Designing a minibinder against RimM

A phenylalanine on a loop, flanked by a second phenylalanine and close to a pair of acidic residues, marks this site on the ribosome maturation factor RimM from a Saprospiraceae bacterium. The binder has 79 residues in three helices.

Target sequence: MDEFIAIGHTQKPHALTGELKVFVEEAYLEDFLQAPMVFLDLKGQKLPFFVEQVRGEGAMIVAFEDINSREDAEKISKKELFIRQQDLIPDTERQLPVKDLEYSDYIGFQIQDTQLGAVGVIEDIAELPQQEMAVVQYKEKEILIPLNQTWIVEVLEQQRIVLMDLPEGLLDL

Starting binder: QRRRRERRLRRLLRRFERNKKYGKLFKDERRELARKMRELVESDDPDKERIQELMRQIDKLVKKMRKKAKEQEEKEEKQ

In silico complex, binder last:
């Protein structure tokens, strides 16, 4: 027996090509993108649909297989969207997008060093090709601190602190 | 918060494009089965047993898709 998890809903058709705007709850975005199929509730039945393409920067615009016209898209507009529990990413395989997405969540957190104590508040994240950098004001000077996992000792979410063990001399320049 | 969601979405979409795991695997077959299910649901007196049978066929197809995708992934890792 299949268990269905509600993860969002389809919205209005987009353009004349059969694409739709689709809302997916943030917690399920990765699951939506990796699932082999998703389900829409049509006339009381959970029907499978296959995602052909997804695009967009703020709102997701989705092309479903065999939905090739505005008329097709209208038939599946404003429907509750589901994924089967068996198609969720197992917790052990769920990628914390540790290198990139999680670091932006730490804007406003204070970096503290295990030896030096308070360093400064993360004001922004600068994205370099293979390394995100925290932009921090330290002693009235803007510095870039690599957000390297080997240097991060602990993130104290409730206190809004990123505890790091920074290399000696990093802050002396 | 809107900028964080947008950045996350962009990164996930890039990963989705790189990892089109199921892409074209058995595309014609899955389209045909899904189309048949939609046609049955839209009929005046839907045959629920037939709908369940079609869903079982889709499940078999998805299992084949997952197996094939895993085999392709394993070959790429060995190269």
């Amino acid at each position: 027996m299949d268990e269905f998890i509600a993860i969002g809903h389809t919205q209005k058709p987009h353009a004349l090509t059969g694409e739709l705007k689709v809302f997916v709850e943030e917690a399920y975005l990765e699951d939506f993108l990796q699932a082999p199929m998703v389900f829409l509730d049509l006339k009381g039945q959970k029907l499978p649909f296959f995602v052909e393409q997804v695009r967009g920067e703020g709102a997701m615009i989705v092309a479903f297989e065999d939905i090739n016209s505005r008329e097709d898209a209208e038939k599946i507009s404003k429907k509750e969207l589901f994924i089967r529990q068996q198609d969720l990413i197992p917790d052990t395989e769920r990628q914390l997008p540790v290198k990139d997405l999680e670091y932006s969540d730490y804007i406003g957190f204070q970096i503290q060093d295990t030896q030096l104590g308070a360093v400064g508040v993360i004001e922004d994240i600068a994205e370099l090709p293979q390394q995100e950098m925290a932009v921090v004001q330290y002693k009235e000077k803007e510095i870039l601190i690599p957000l390297n996992q080997t240097w991060i000792v602990e993130v104290l979410e409730q206190q809004r602190i990123v505890l790091m063990d920074l290399p000696e001399g990093l802050l002396d320049l | 918060q809107r900028r964080r969601r947008e950045r996350r979405l962009r990164r996930l979409l890039r990963r989705f494009e790189r990892n089109k795991k199921y892409g074209k695997l058995f595309k014609d077959e899955r389209r045909e089965l899904a189309r048949k299910m939609r046609e049955l649901v839209e009929s005046d007196d839907p045959d629920k047993e037939r709908i369940q049978e079609l869903m079982r066929q889709i499940d078999k197809l998805v299992k084949k898709m997952r197996k094939k995708a895993k085999e392709q992934e394993e070959k790429e890792e060995k190269q």

That phenylalanine is target F50. Binder helix 2 lies against it and against target F49, E65 and D66. Helix 1 runs past target L29 and L33, while helix 3 covers target P36, M37 and P48. All structures and binding outcomes here come from calculation, and none has been measured. Mutations are always in the binder, and each mutant is compared with the parent, the best design so far.

With R30L and V62L, predicted affinity decreases sharply. In the parent, R30 rests against target F50 and pairs with E65, while V62 touches target P36 and M37. Leucine cannot make that salt bridge, but the mutant has no reliable pose, so the cause stays open.

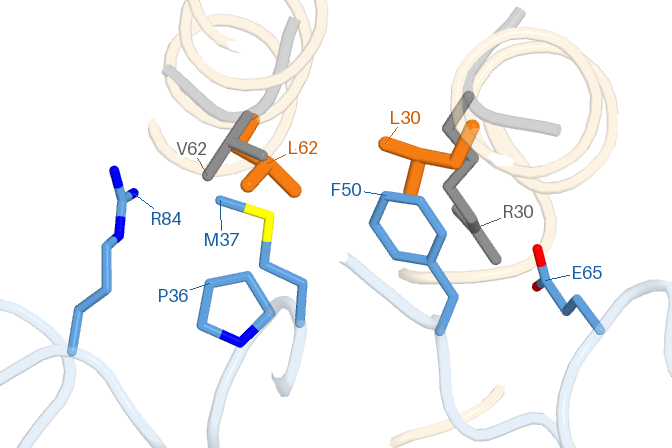
V62L and R30L overlaid on the parent's pose near target P36, M37, F50 and E65, with old side chains gray, new ones orange and target residues blue. The close-ups each come from a single predicted structure, whose polar contacts are dashed; the discussion ignores those that don't recur across predictions.

K20R with I58L outperforms in silico and becomes the parent. K20 has no lasting contact, whereas arginine hydrogen bonds to the backbone of target E52. In helix 3, L58 keeps isoleucine's contacts with target M37 and P48 and also reaches F50. Moving the side chain's branch outward may suit this greasy patch, though either mutation could supply the gain.

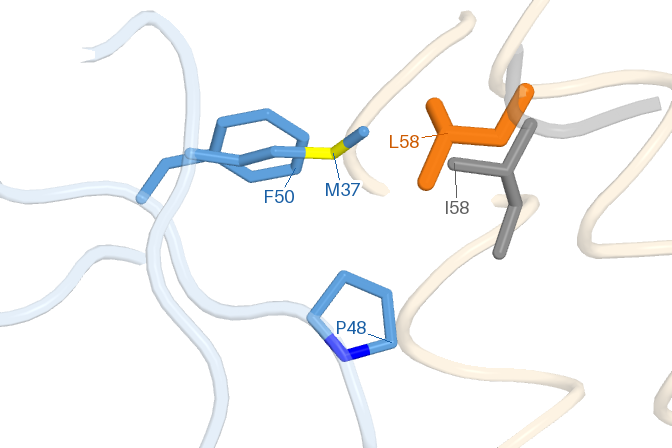
I58L beside target M37, P48 and F50.

Y22V with R30I is disfavored by the calculation. The small valine gives up tyrosine's contact with target P36. I30 still meets target F50 but loses the E65 salt bridge, which binder R31 picks up. Given that compensation, the missing ring may matter more.

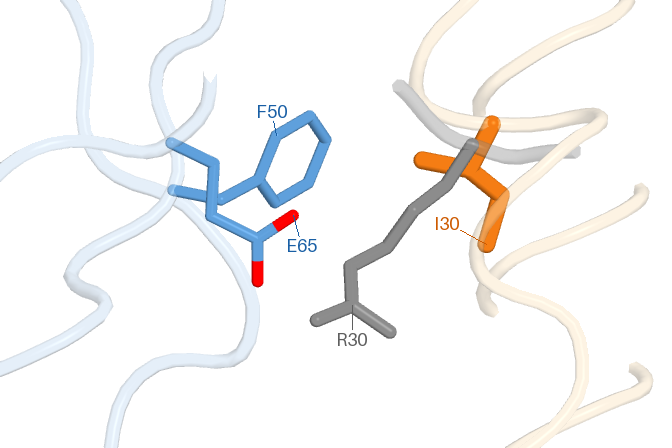
R30I beside target F50 and E65.

R30K and V41I together are expected to reduce affinity. Lysine preserves both of arginine's interactions, with target F50 and E65. I41 keeps target Q45 and L47 but loses K43, a small difference that hardly explains the result.

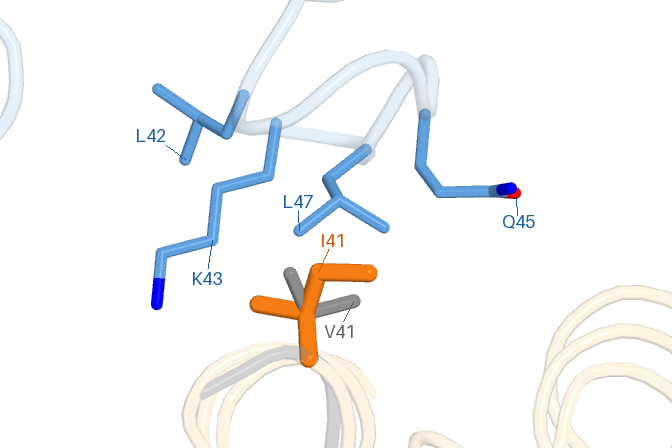
V41I near target K43, Q45 and L47, with the parent overlaid on the new pose.

Predicted affinity increases with L9W, G23Q and R66Q, and all are carried forward. L9 touches target L29 and E57; the larger tryptophan spans L29, V54 and M60 and hydrogen bonds to the G56 backbone. Q23 finds no stable partner, and Q66 stays against target P36 while losing a salt bridge to D87. The indole's broad nonpolar face is a plausible, unproven source of the gain.

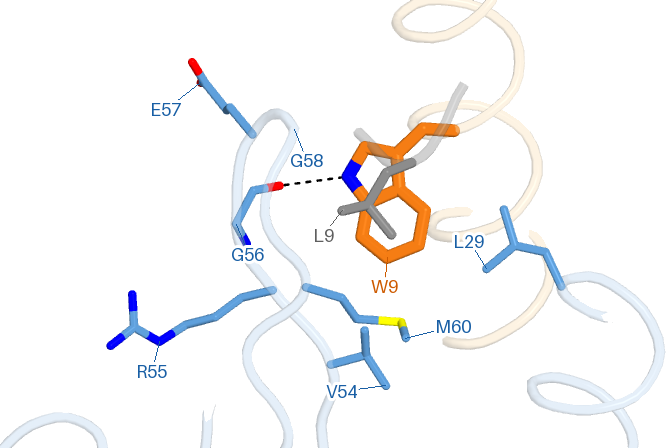
L9W among target L29, V54, G56, E57 and M60.

The mutant carrying R4E, R7K, F16I and V62M underperforms in silico. F16 lies across target L33, V51, Q53 and V54, but isoleucine meets only Q34, and the binder shifts. E4 loses a salt bridge to target D105, K7 makes no lasting contact, and M62 adds target F50. Removing the aromatic ring looks costly, although it is not tested alone.

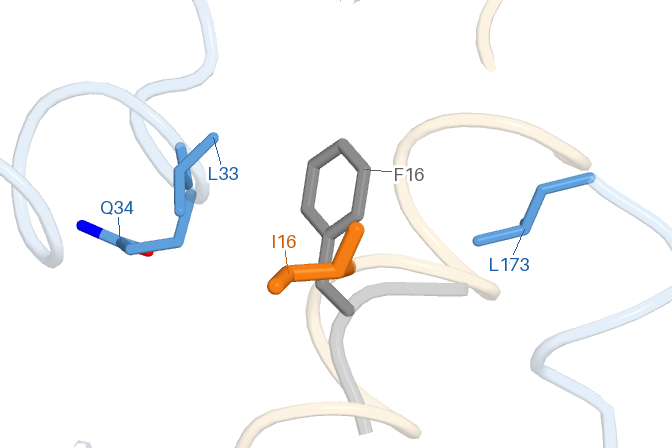
F16I near target L33 and Q34, with the parent overlaid on the new pose.

L13P, R38S, E42V and K63F are strongly disfavored by the calculation. Proline loses target V54 and probably distorts helix 1, since it lacks a backbone amide hydrogen. Serine gives up R38's contact with target F49 and its salt bridge to D66, and valine cannot pair with target K43. F63 finds no partner, and the pose moves.

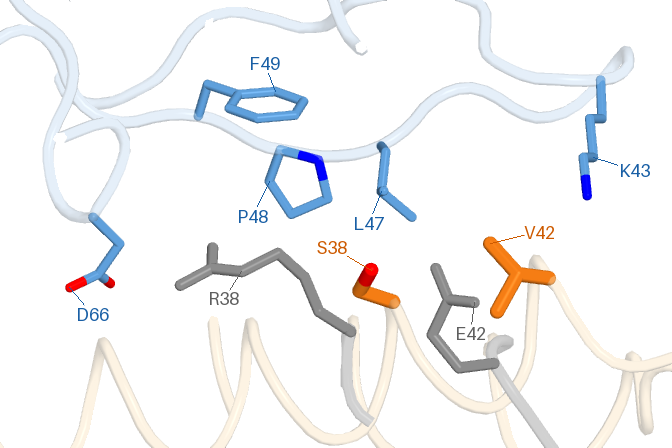
R38S and E42V near target K43, L47, F49 and D66.

R4L, W9F and K27R leave predicted affinity about level, so the parent stands. L4 exchanges the target D105 salt bridge for glancing contacts. F9 keeps target L29 and M60 and meets E57, but loses V54 and the G56 hydrogen bond. R27 bridges target E52 and E65, which lysine only grazes. Gains and losses may cancel.

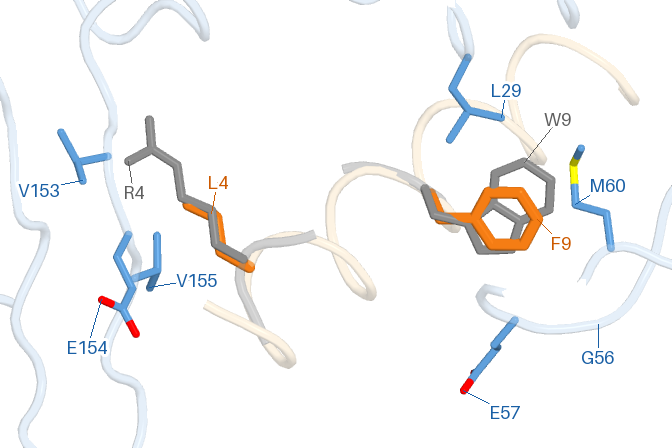
W9F and R4L with target L29, E57, M60 and V153.

The combination R2V, R8A, L12V and K27R is expected to enhance affinity and becomes the parent. A8 trades a salt bridge with target E26 for contact with L96. V12 retains target E30 and L33, adds Q95 and L96, and makes a backbone hydrogen bond to Q34. R27 again bridges target E52 and E65, while position 2 stays free. Smaller side chains may let helix 1 settle differently: the pose shifts, and W9 leaves target V54 and G56 for L33 and L96.

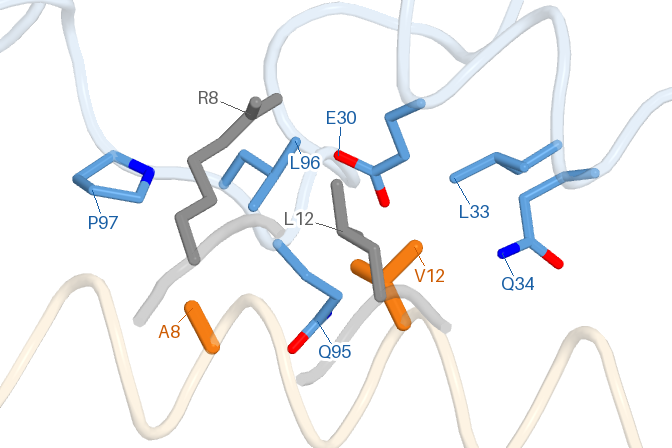
L12V and R8A near target E30, L33, Q95 and L96, with the parent overlaid on the new pose.

R5N with E42R makes little difference in silico and is set aside. N5 loses the salt bridge to target E26 and only brushes L96. Position 42 exchanges a marginal contact with target K43 for a positive charge near K75. Both look unhelpful, so the contacts do not explain the tolerance.

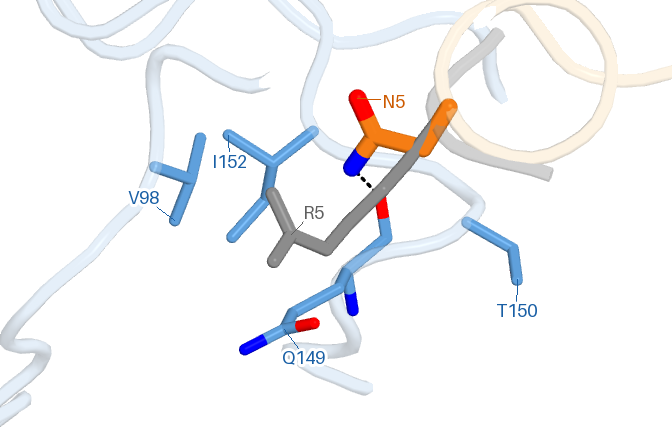
R5N with target V98, Q149, T150 and I152, the parent overlaid on the new pose.

Predicted affinity decreases steeply with M37Q and E42D, and no dependable pose emerges. In the parent, binder M37 lies against target L47 and P48, while E42 scarcely reaches target K43. A polar amide on that nonpolar surface is the likelier problem, though the shorter acid cannot be excluded.

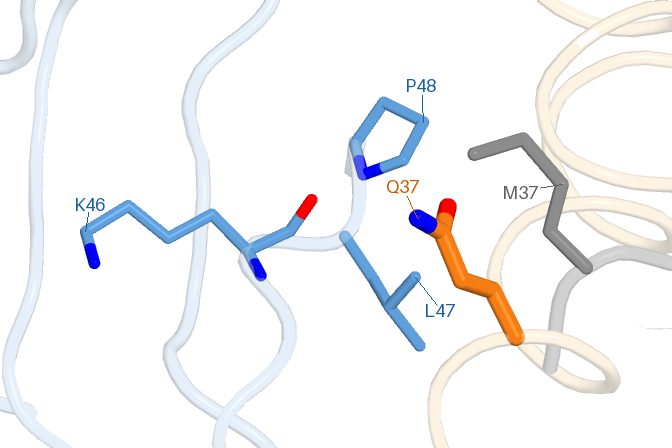
M37Q overlaid on the parent's pose near target K46, L47 and P48.

R4K, R30Q and R38Y together underperform in silico. Position 4 is free before and after. Q30 keeps target F50 but loses the E65 salt bridge. Y38 keeps target F49, adds L47 and hydrogen bonds to the P48 backbone, but cannot form the D66 salt bridge. Binder R27 also loses its pairing with target E52. The added packing perhaps fails to repay the charge lost along this acidic stretch.

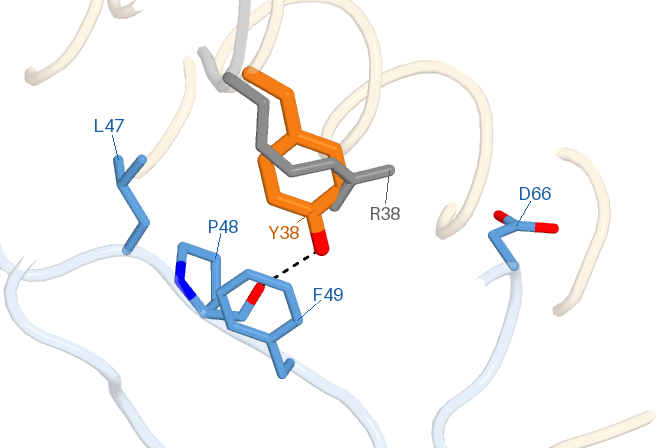
R38Y beside target L47, P48, F49 and D66.

L13M with R31K is favored by the calculation, and both are kept. Flexible methionine settles against target L33, which leucine only skims. K31 still touches target E65 and D66, though without arginine's salt bridge. Binder R5 also gains target E57, L96 and K99, so the benefit may be spread along helix 1.

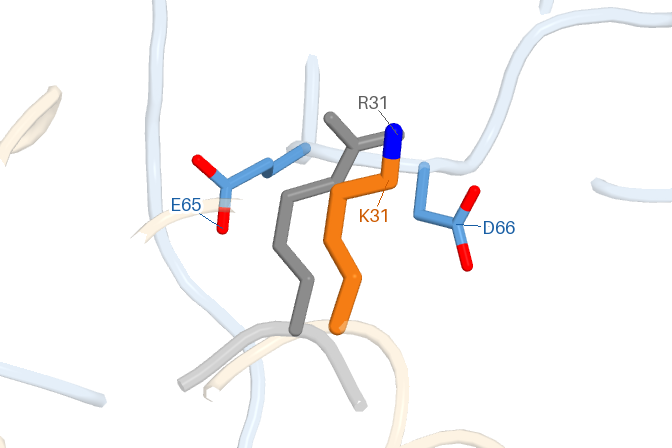
R31K beside target E65 and D66.

E6S and R30I leave predicted affinity essentially unchanged. Serine meets target V153, where glutamate has no partner. I30 keeps target F50 without the E65 salt bridge, and as the pose shifts, binder R5 loses contacts while R11 and V12 gain some. The parent remains.

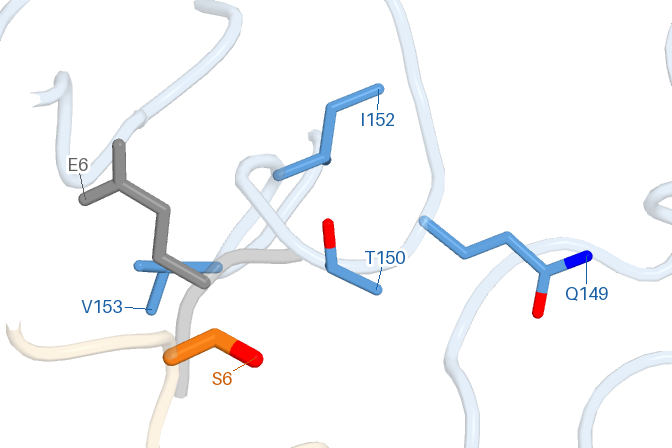
E6S near target T150, I152 and V153, with the parent overlaid on the new pose.

The calculation is likewise indifferent to Q1S, R30I and Q52R. Binder positions 1 and 52 are away from the target before and after, and I30 again holds only target F50. This is good evidence that position 30 can do without its charge in this parent.

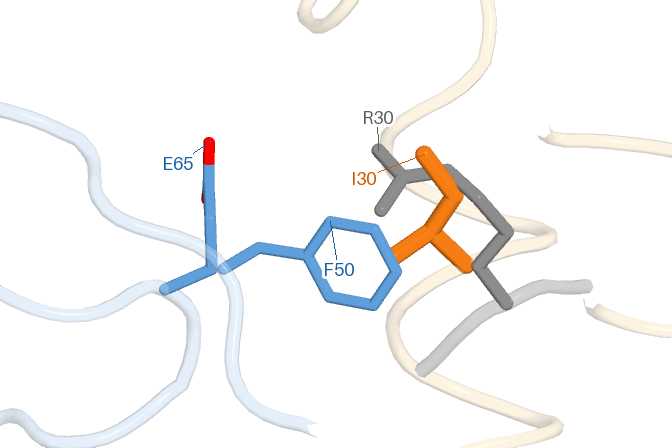
R30I next to target F50 and E65.

Q1S with K64V matches the parent in silico and is not kept. Neither position has a lasting contact with either side chain. Binder R5 and W9 nevertheless lose target E57, a reminder that modelled contacts can flicker without changing the outcome.

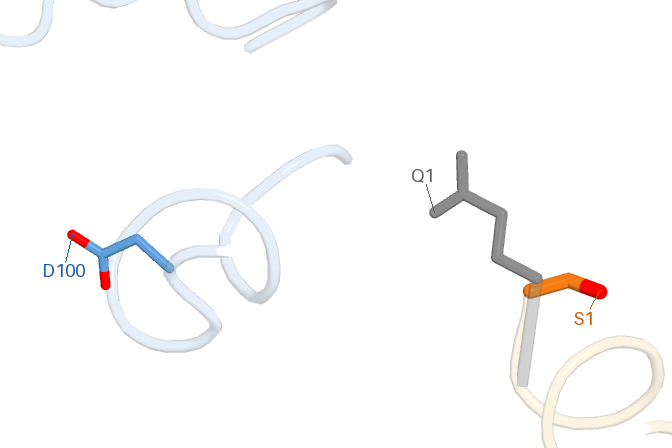
Q1S with target D100.

Q1R, V12L, Q23M and K48E are expected to reduce affinity. L12 keeps target E30 but exchanges L33 for L96. M23 touches target F50 but loses glutamine's hydrogen bond to the V51 backbone. E48 hydrogen bonds to target Q45, which lysine simply touches, and R1 stays free. Extra bulk at 12 or the lost hydrogen bond at 23 could be responsible.

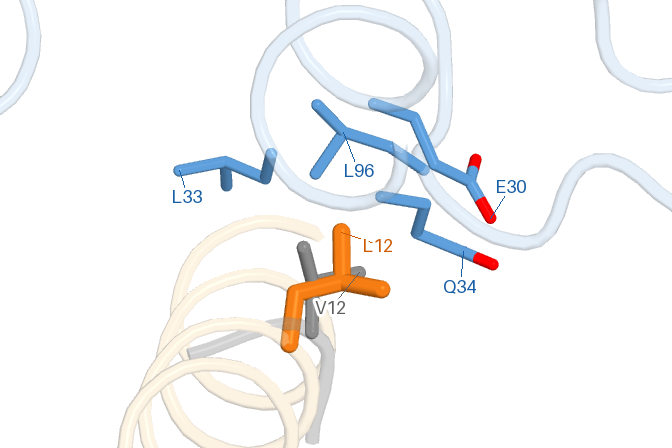
V12L among target E30, L33, Q34 and L96.

With R20K, K31Y and A34K, predicted affinity holds roughly steady and the parent stays. K20 keeps target E52 but loses the V51 backbone hydrogen bond, and Y31 keeps only target D66. K34, replacing an alanine that hardly reaches the target, meets F50 and pairs with D66, while binder R35 loses that salt bridge. The interactions seem redistributed more than improved.

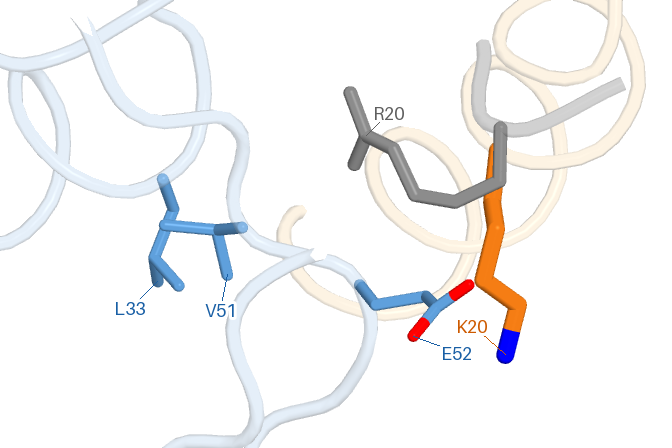
R20K near target L33, V51 and E52.

The best design overall is the parent established by L13M and R31K. It also carries R2V, R8A, L9W, L12V, K20R, G23Q, K27R, I58L and R66Q. It far outperforms the starting binder in silico, and its interface is modelled with confidence.

Final binder: QVRRRERAWRRVMRRFERNRKYQKLFRDERKELARKMRELVESDDPDKERIQELMRQLDKLVKKMQKKAKEQEEKEEKQ

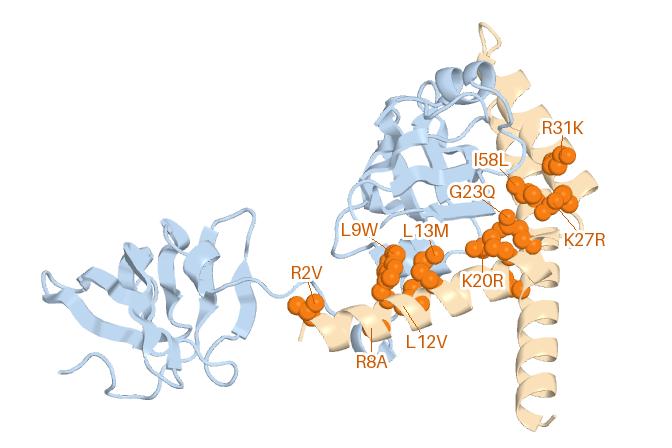
The final complex, with the target pale blue, the binder pale orange and side chains that differ from the start as orange spheres.

Because the mutations come in groups, advice on single positions is inference. On helix 1, the predictions favor aromatic residues at 9 and 16, small ones at 8 and 12, and methionine at 13, together covering target L29, L33, V54 and L96. Hydrogen bond donors at binder 20 and 23 suit the backbone of target V51.

On helix 2, they favor basic side chains facing target E52, E65 and D66, notably R27 and R38, while position 30 accepts isoleucine against target F50. Binder M37, V41, M55, L58 and V62 supply nonpolar cover for the target surface around P36, M37, L47, P48 and F50. The predictions argue against proline in helix 1, shrinking F16, a polar residue at binder 37, bulkier replacements for V62, and removing several charges opposite the acidic stretch at once.